User: The target is an MmcQ-like protein: MTLTILNDYCLSFKGALKEYPFDDTTAVYKVGNKIFALIDEERNPPRINLKCDPYYARELRELYENVTAGYHMNKKHWNTIICDRNLEDALILGWIDDSYELVYKGLSQKMKAFISNS

The starting binder is a nanobody: EVQLVESGGGVVQPGGSLRLSCAASGFTISERMLSWVRQAPGKGPEWVSAIVIRIDSTYYADSVKGRFTISRDNSKNTLYLQMNSLRPEDTALYYCAKDHITLVFFFRKISSQGTLVTVSS

A model of the two together, with the target as the first chain:
Amino acid sequence: MTLTILNDYCLSFKGALKEYPFDDTTAVYKVGNKIFALIDEERNPPRINLKCDPYYARELRELYENVTAGYHMNKKHWNTIICDRNLEDALILGWIDDSYELVYKGLSQKMKAFISNS
Amino acid sequence: EVQLVESGGGVVQPGGSLRLSCAASGFTISERMLSWVRQAPGKGPEWVSAIVIRIDSTYYADSVKGRFTISRDNSKNTLYLQMNSLRPEDTALYYCAKDHITLVFFFRKISSQGTLVTVSS
Repeated sequence: MTLTILNDYCLSFKGALKEYPFDDTTAVYKVGNKIFALIDEERNPPRINLKCDPYYARELRELYENVTAGYHMNKKHWNTIICDRNLEDALILGWIDDSYELVYKGLSQKMKAFISNS
Repeated sequence: EVQLVESGGGVVQPGGSLRLSCAASGFTISERMLSWVRQAPGKGPEWVSAIVIRIDSTYYADSVKGRFTISRDNSKNTLYLQMNSLRPEDTALYYCAKDHITLVFFFRKISSQGTLVTVSS
């Protein structure tokens, strides 16, 4: 998995915007002004923080060495994924999909309508 | 309600071909990443292939690359898996998925029945 693939995938979601609100190297991806992904651009292999249902977040951490509690995020709802060769790219992309959907579902109906029409 | 219904499985000789279908209802397949997963007797689930419609990309496990082709028909809301050059080790229950967390770990939010593929030598 490459940083370019992660970045391009995060930006492929409808209404997704990229910002650097904390420093020059932590990319933050938002939909409806809510964060769905963060990438530490200086890490090799890349690391991505994704929102996850709290129950499944714990299960993922137990099953994958590459999955740890969210770094500098709410540890109940966020995981950090180390995107090395030992983890299938398609799984990581699917988890990004899951994170975006989780955040999008929590947006107001007004915000959802705005995103759908843009 | 969300449903995924697999079909197209059967018994084939080694070297044969099958085409699996996954008919979706309750959501639009063009809006989601979709996968094929299989489970051989006595083994855990194995991810096989994914289609990422948003970036028009397909992904395959090394064990099936070059032999299997994932595709979709948006007008029929249906996902396909064309399986060629089948081997005995491809014998498994095949199912499609849209929630990648639940199929990899222990919990399924969306139930599917799967379709059985048997490659007899």

How does it sit, numbering each chain sequentially rather than by antibody convention?

Advisor: Every structure and outcome here is computed, not measured. The nanobody lies mainly against helices. Its Met33 and Tyr59 cover target Ala90 and Leu93, while its Arg32 forms salt bridges with target Asp98 and Glu101. Binder Val52 and Ile55 meet target Tyr9, and the long loop carrying Ile101 and Phe105 reaches target Tyr56, Leu60 and Leu63.

User: Binder Ile55 touches target Tyr9, His100 target Gly94, and Ile101 target Tyr56 and Leu60. Does Ile55Ser/His100Thr/Ile101Tyr gain or lose affinity?

Advisor: It loses predicted affinity against the start, our baseline. No reliable pose emerges; serine may be too small and polar to cover the target's Tyr9 ring.

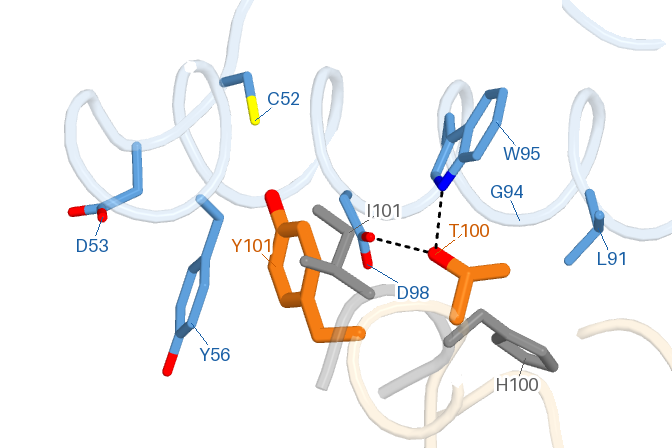
Ile101Tyr and His100Thr near target Tyr56 and Gly94, with old side chains gray, new ones orange and target residues blue. Throughout, dashed lines are the polar contacts of just the one model drawn; the text follows the consensus of the predictions, so the two can differ.

User: Binder Ala50 grazes target Ala90, and Phe105 rests on target Leu60 and Leu63. Does Ala50Val/Ile55Trp/Phe105Tyr favour binding?

Advisor: It disfavours modelled binding, leaving the placement uncertain. All three side chains grow, so crowding is plausible.

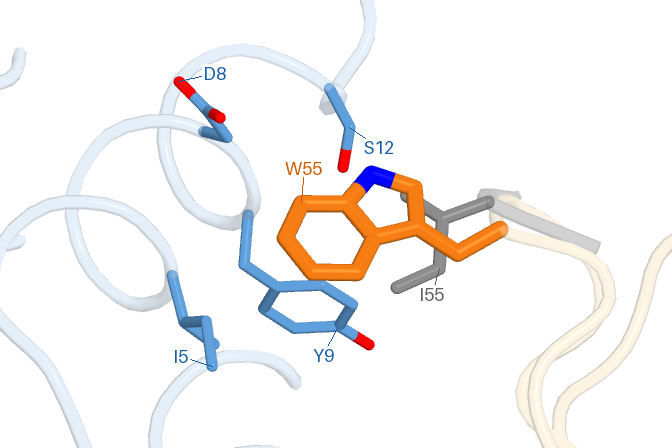
Ile55Trp near target Tyr9 and Ser12.

User: Binder Tyr59 covers target Ala90 and Leu93. Is Ile55Thr/Tyr59His beneficial, detrimental or neutral?

Advisor: Detrimental, by prediction, with no dependable pose. Both replacements are smaller and more polar, which may suit these hydrophobic contacts poorly.

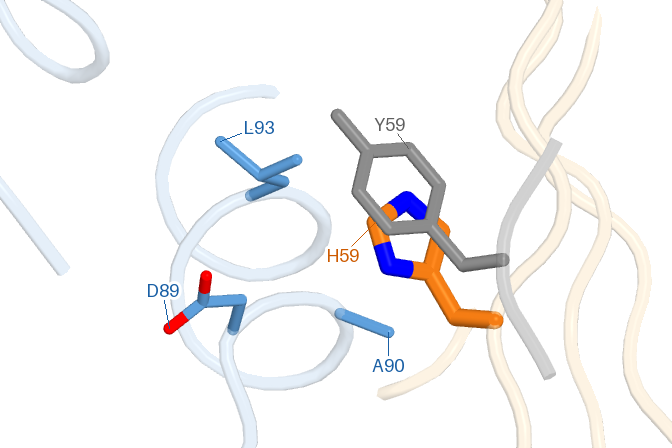
Tyr59His near target Ala90 and Leu93.

User: Binder Val52 meets target Tyr9; Arg54 touches target Ser12 and Phe13 and pairs with Asp97. Is Val52Trp/Arg54His an upgrade or a downgrade?

Advisor: A predicted downgrade, without a settled pose. Tryptophan may not fit, and histidine lacks arginine's reach and steady charge.

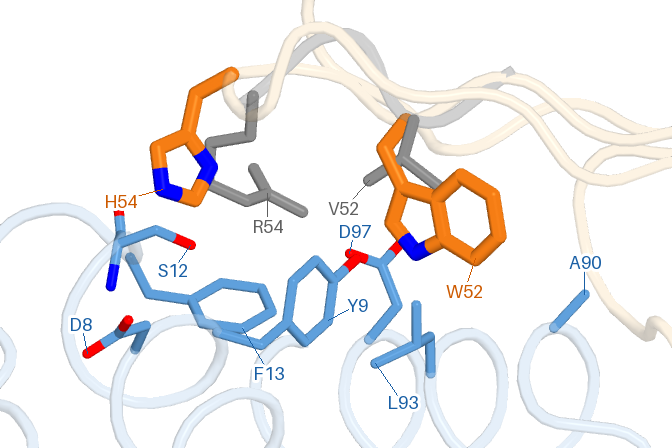
Arg54His and Val52Trp, overlaid on the earlier pose, near target Tyr9 and Asp97.

User: Arg54Lys/Ile101Pro alters that salt bridge and the contact with target Tyr56 and Leu60. Does affinity rise or fall?

Advisor: It is expected to fall, and no trustworthy pose shows why. Lysine keeps the charge, while proline might distort the loop, but their effects cannot be separated.

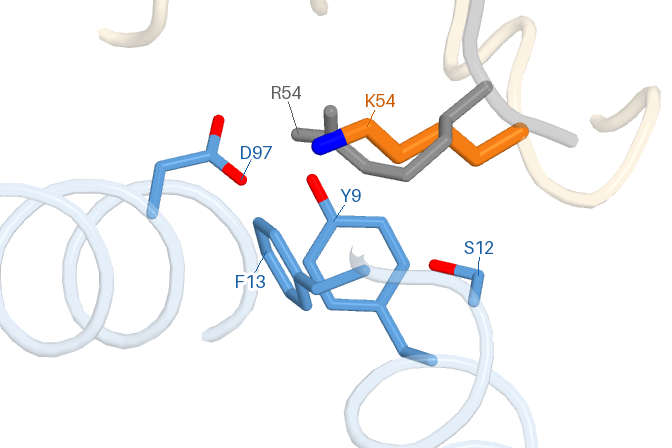
Arg54Lys near target Phe13 and Asp97.

User: Binder Asp99 sits near the similarly charged target Asp98 and Glu101. Does Arg54Leu/Tyr59Trp/Asp99Leu favour binding?

Advisor: It disfavours predicted binding, and the complex is unresolved. Any relief from repulsion may be outweighed by losing arginine's salt bridge or accommodating tryptophan.

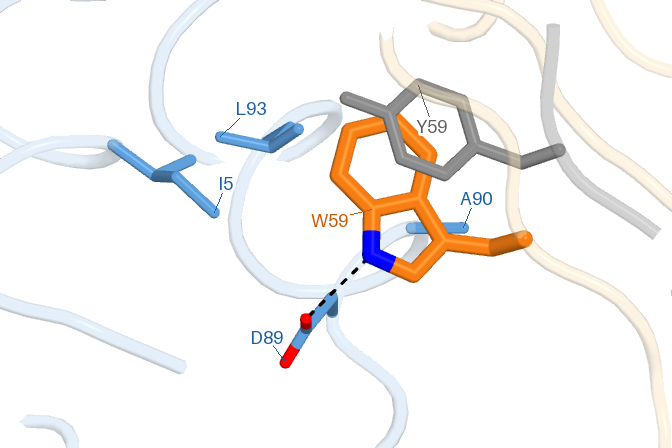
Tyr59Trp near target Ala90 and Leu93.

User: Binder Val52 leans on target Tyr9, while Thr102 has no consistent partner. Which label fits Val52Ser/Thr102Pro?

Advisor: Beneficial, as computed, so this becomes the baseline. Pro102 nestles against target Tyr56, Glu59, Leu60 and Leu63, while Ser52 only brushes target Tyr9. Binder Arg54 gains a hydrogen bond to the target's Ser12 backbone, and binder Trp47 leaves target Glu88. Proline may stiffen the loop while filling a largely hydrophobic patch, though neither mutation is tested alone.

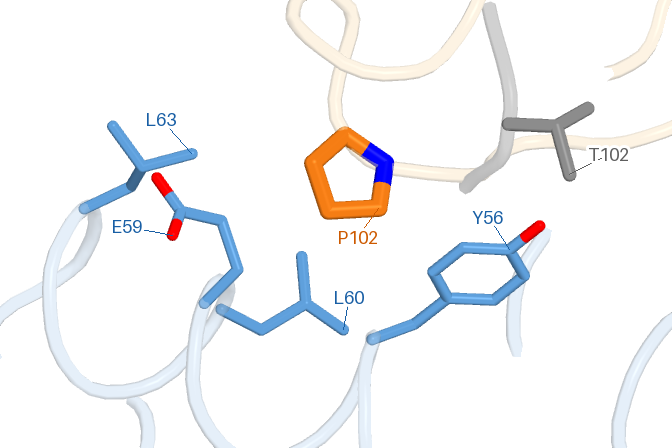
Thr102Pro near target Tyr56, Glu59, Leu60 and Leu63, with the old binder overlaid on the new pose.

User: Binder Glu31 lacks a regular contact, Ile55 touches target Tyr9, and Arg108 hydrogen-bonds to target Tyr55. Is Glu31Val/Ile55Pro/Arg108Ile an upgrade or a downgrade?

Advisor: A large predicted downgrade, with no convincing pose. Isoleucine's side chain cannot make that hydrogen bond, and proline may bend the loop beside target Tyr9.

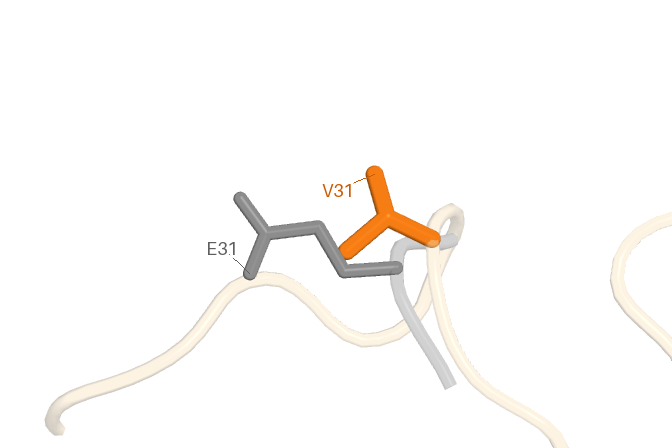
Glu31Val overlaid on the earlier pose, with no target residue close enough to draw.

User: Binder Met33 covers target Ala90, Leu93 and Gly94, His100 also meets that glycine, and Lys109 skims target Tyr56. Does Met33Ser/His100Arg/Lys109Phe gain or lose affinity?

Advisor: Predicted affinity drops sharply, and the binder cannot be placed reliably. Serine would probably leave bare the helix surface that methionine covers.

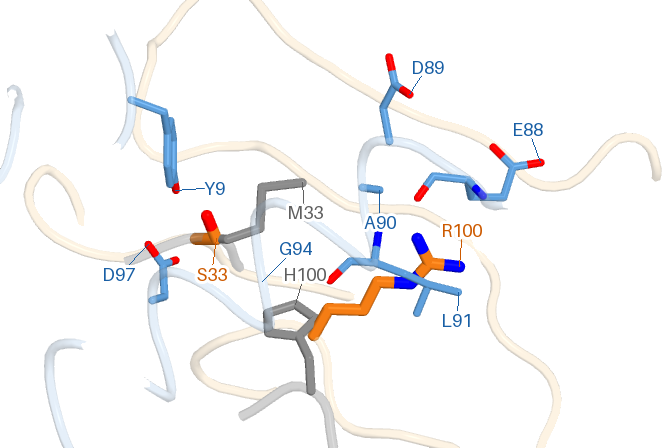
His100Arg and Met33Ser, overlaid on the earlier pose, near target Ala90 and Gly94.

User: Binder Ile53 has no stable partner. Arg54 touches target Tyr9, Ser12 and Phe13, hydrogen-bonding to the serine, and Ile55 meets target Tyr9. Does Ile53Ser/Arg54Lys/Ile55Leu favour binding?

Advisor: It favours modelled binding, and all three join the baseline. Ser53 hydrogen-bonds to target Tyr9 and Asp97. Lys54 keeps arginine's packing without its hydrogen bonds, and Leu55 spreads over target Asp8, Tyr9 and Ser12. Elsewhere, binder Trp47 regains target Glu88, while binder His100 leaves target Gly94. A small hydrogen-bonding residue and broader aliphatic packing may together seat this loop better.

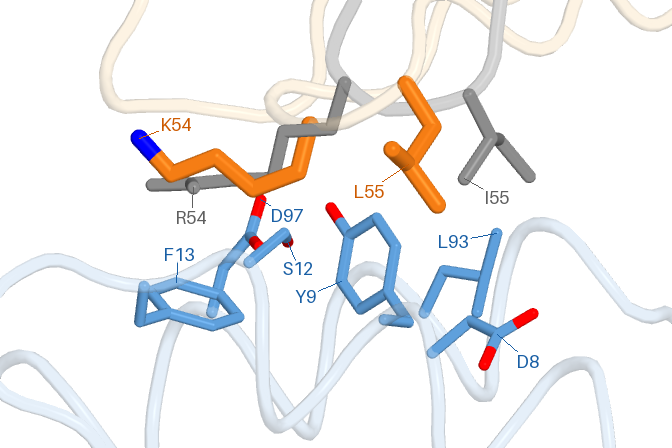
Arg54Lys and Ile55Leu near target Asp8, Tyr9, Ser12 and Phe13.

User: Binder Arg32 pairs with target Asp98 and Glu101, and Tyr59 covers target Asp89, Ala90 and Leu93. Binder His100 now contacts target Glu88, Ala90 and Leu91. Which label fits Arg32His/Tyr59Val/His100Ile?

Advisor: Strongly detrimental in the prediction, with no clear pose. Mostly uncharged histidine is probably a poor partner for the acidic patch, and valine covers less surface than tyrosine.

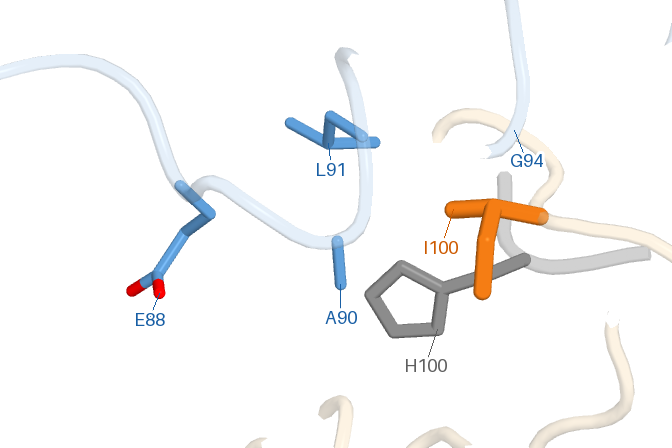
His100Ile near target Glu88, Ala90 and Leu91.

User: Binder Ser53 and Lys54 engage the surface around target Tyr9, and Pro102 now touches target Leu63, Tyr64 and Leu91. Is Ser53Pro/Lys54Gly/Pro102Gly an upgrade or a downgrade?

Advisor: A steep computed downgrade, lacking a credible pose. Proline removes serine's hydrogen-bond donors, while the glycines give up packing and may loosen both loops.

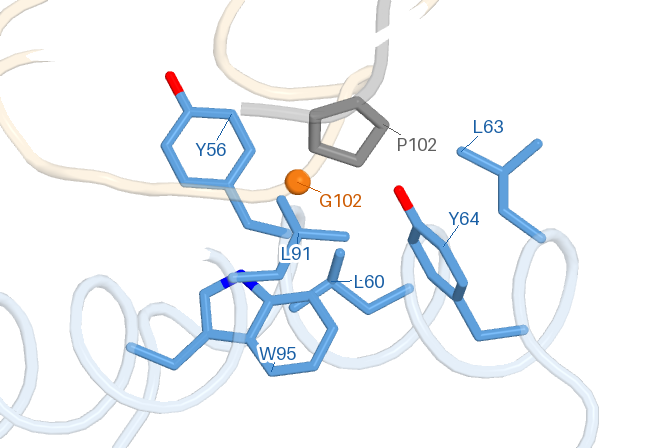
Pro102Gly near target Leu63, Tyr64 and Leu91.

User: Binder Glu31 just reaches target Asp97, and Ser52 now rests on target Tyr9. Does Glu31Asp/Ser52Val gain or lose affinity?

Advisor: It loses predicted affinity, although both positions keep their contacts. Binder Arg32 gains a salt bridge to target Asp97, but binder Trp47 leaves target Glu88, and binder Ser53 loses its backbone hydrogen bond to target Tyr9. This mixed exchange does not clearly explain the result.

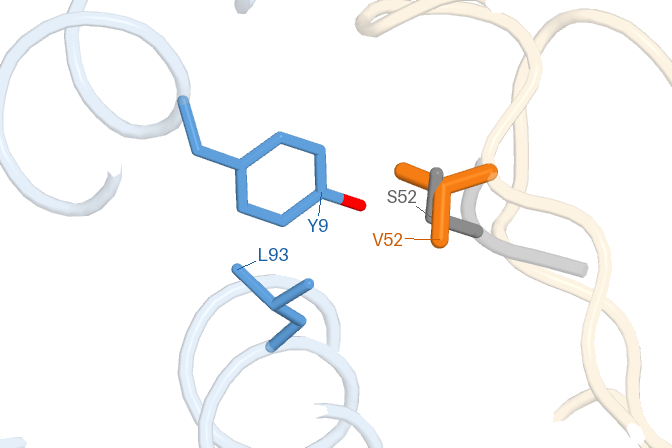
Ser52Val near target Tyr9 and Leu93.

User: Binder Met33 and Pro102 hold their patches around target Leu93 and Leu63, while Phe105 lies against target Tyr56, Glu59 and Leu63. Does Met33Gln/Pro102Gly/Phe105Leu favour binding?

Advisor: It greatly disfavours predicted binding. Gln33 trades methionine's packing for a hydrogen bond to the target's Ala90 backbone, Gly102 merely grazes target Tyr64, and Leu105 misses target Leu63. Reduced hydrophobic contact across these sites is the likely cost.

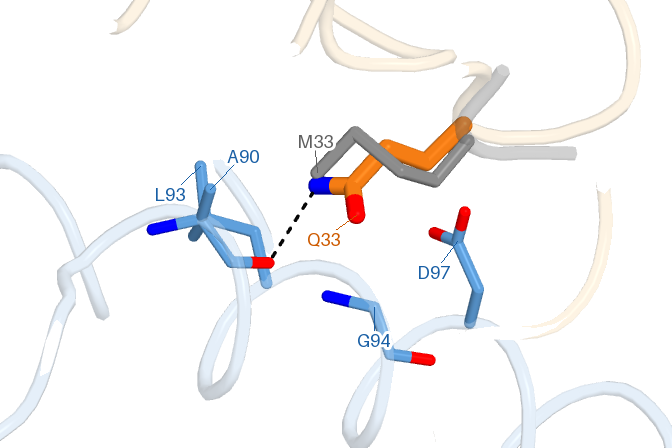
Met33Gln near target Ala90, Leu93 and Gly94.

User: Binder Glu31 brushes target Asp97, and Ser53 hydrogen-bonds to target Tyr9 and Asp97. Is Glu31His/Ser53Trp beneficial, detrimental or neutral?

Advisor: Highly detrimental, as modelled, with the pose left undetermined. Tryptophan probably cannot fit where serine's small hydroxyl sits.

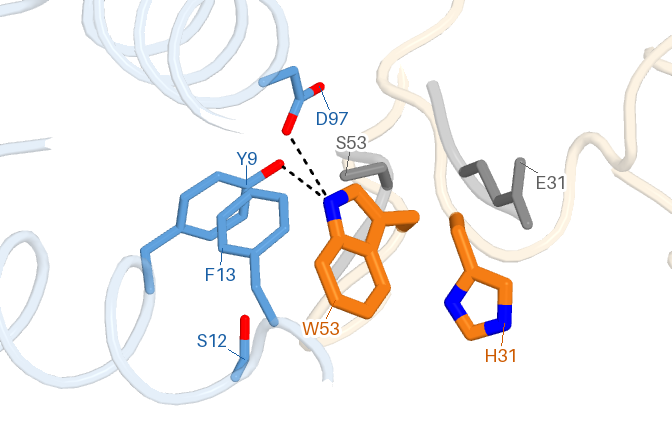
Ser53Trp and Glu31His near target Tyr9 and Asp97.

User: Binder Met33 and His100 both touch target Ala90, and Lys54 lies along target Tyr9, Ser12 and Phe13. Is Met33His/Lys54Trp/His100Trp an upgrade or a downgrade?

Advisor: A major predicted downgrade, and no firm pose appears. Rigid rings may follow the helices less well than flexible methionine and lysine.

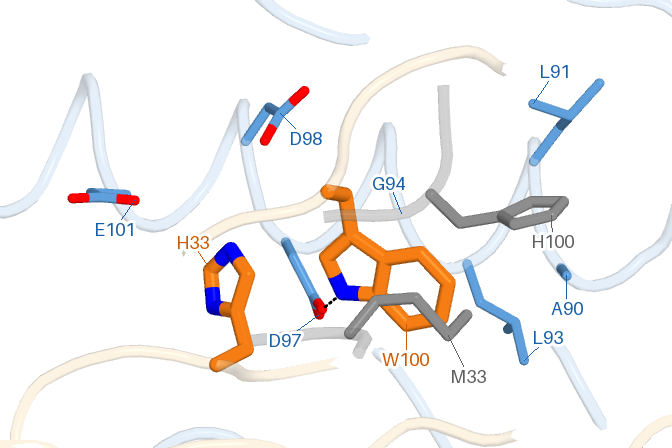
His100Trp and Met33His near target Ala90, Gly94 and Asp97.

User: Binder Ser52 contacts target Tyr9, and Val104 target Leu63. Does Ser52Val/Val104Ser gain or lose affinity?

Advisor: It gains predicted affinity and becomes the baseline. The pose shifts, with Val52 against target Tyr9 and Ser104 hydrogen-bonding to target Glu59. Binder Arg32 adds a salt bridge to target Asp97, while binder Trp47 leaves target Glu88. Those two changes also accompany the unsuccessful Glu31Asp/Ser52Val, so the difference may lie in Ser104's hydrogen bond, in keeping Glu31, or both.

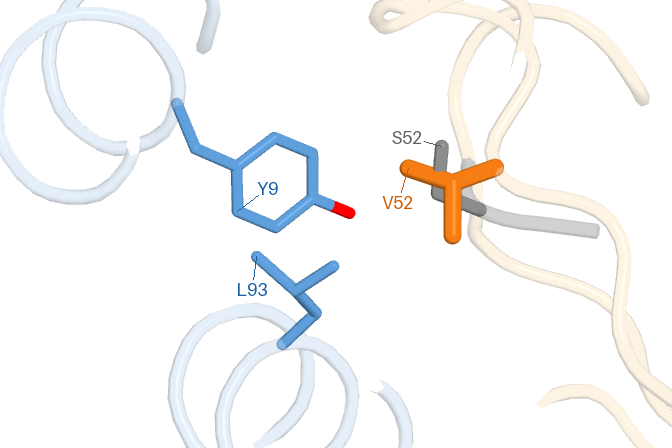
Ser52Val beside target Tyr9 and Leu93.

User: Which design is best overall?

Advisor: That last baseline, which has a confidently modelled interface and is predicted to bind far better than the start: EVQLVESGGGVVQPGGSLRLSCAASGFTISERMLSWVRQAPGKGPEWVSAIVSKLDSTYYADSVKGRFTISRDNSKNTLYLQMNSLRPEDTALYYCAKDHIPLSFFFRKISSQGTLVTVSS

It carries Ile53Ser/Arg54Lys/Ile55Leu/Thr102Pro/Val104Ser, with position 52 back to valine.

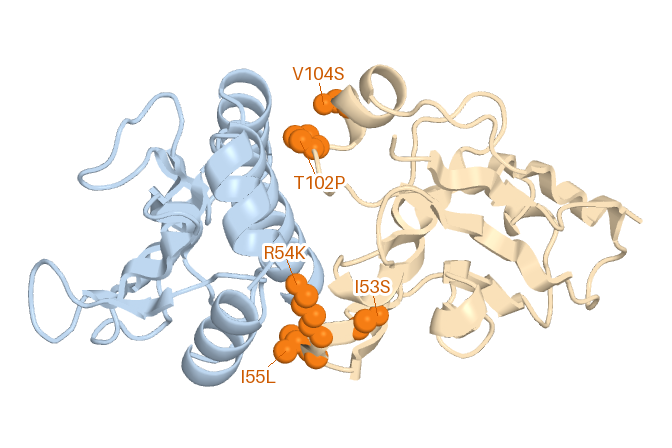
The final complex, with the target pale blue, the binder pale orange and side chains that differ from the start as orange spheres.

User: What does this target want from a binder?

Advisor: The mutations come in groups, so individual preferences are inferences. At the centre, the predictions favour a long cation, binder Arg32, facing target Asp97, Asp98 and Glu101, with flexible, hydrophobic Met33 and aromatic Tyr59 covering target Ala90 and Leu93. Binder His100, against target Gly94 and Asp98, stays in every improved design.

Around target Tyr9, they favour compact side chains at binder positions 52 and 53, lysine or arginine at 54, and leucine or isoleucine at 55. Along target Tyr56, Glu59 and Leu60, they favour packing from binder Ile101, Pro102 and Phe105, with a hydroxyl at 104 for the glutamate.

They disfavour combinations that put tryptophan or proline into binder positions 52 to 55, replace Pro102 with glycine, make position 33 polar, or remove Arg32's charge.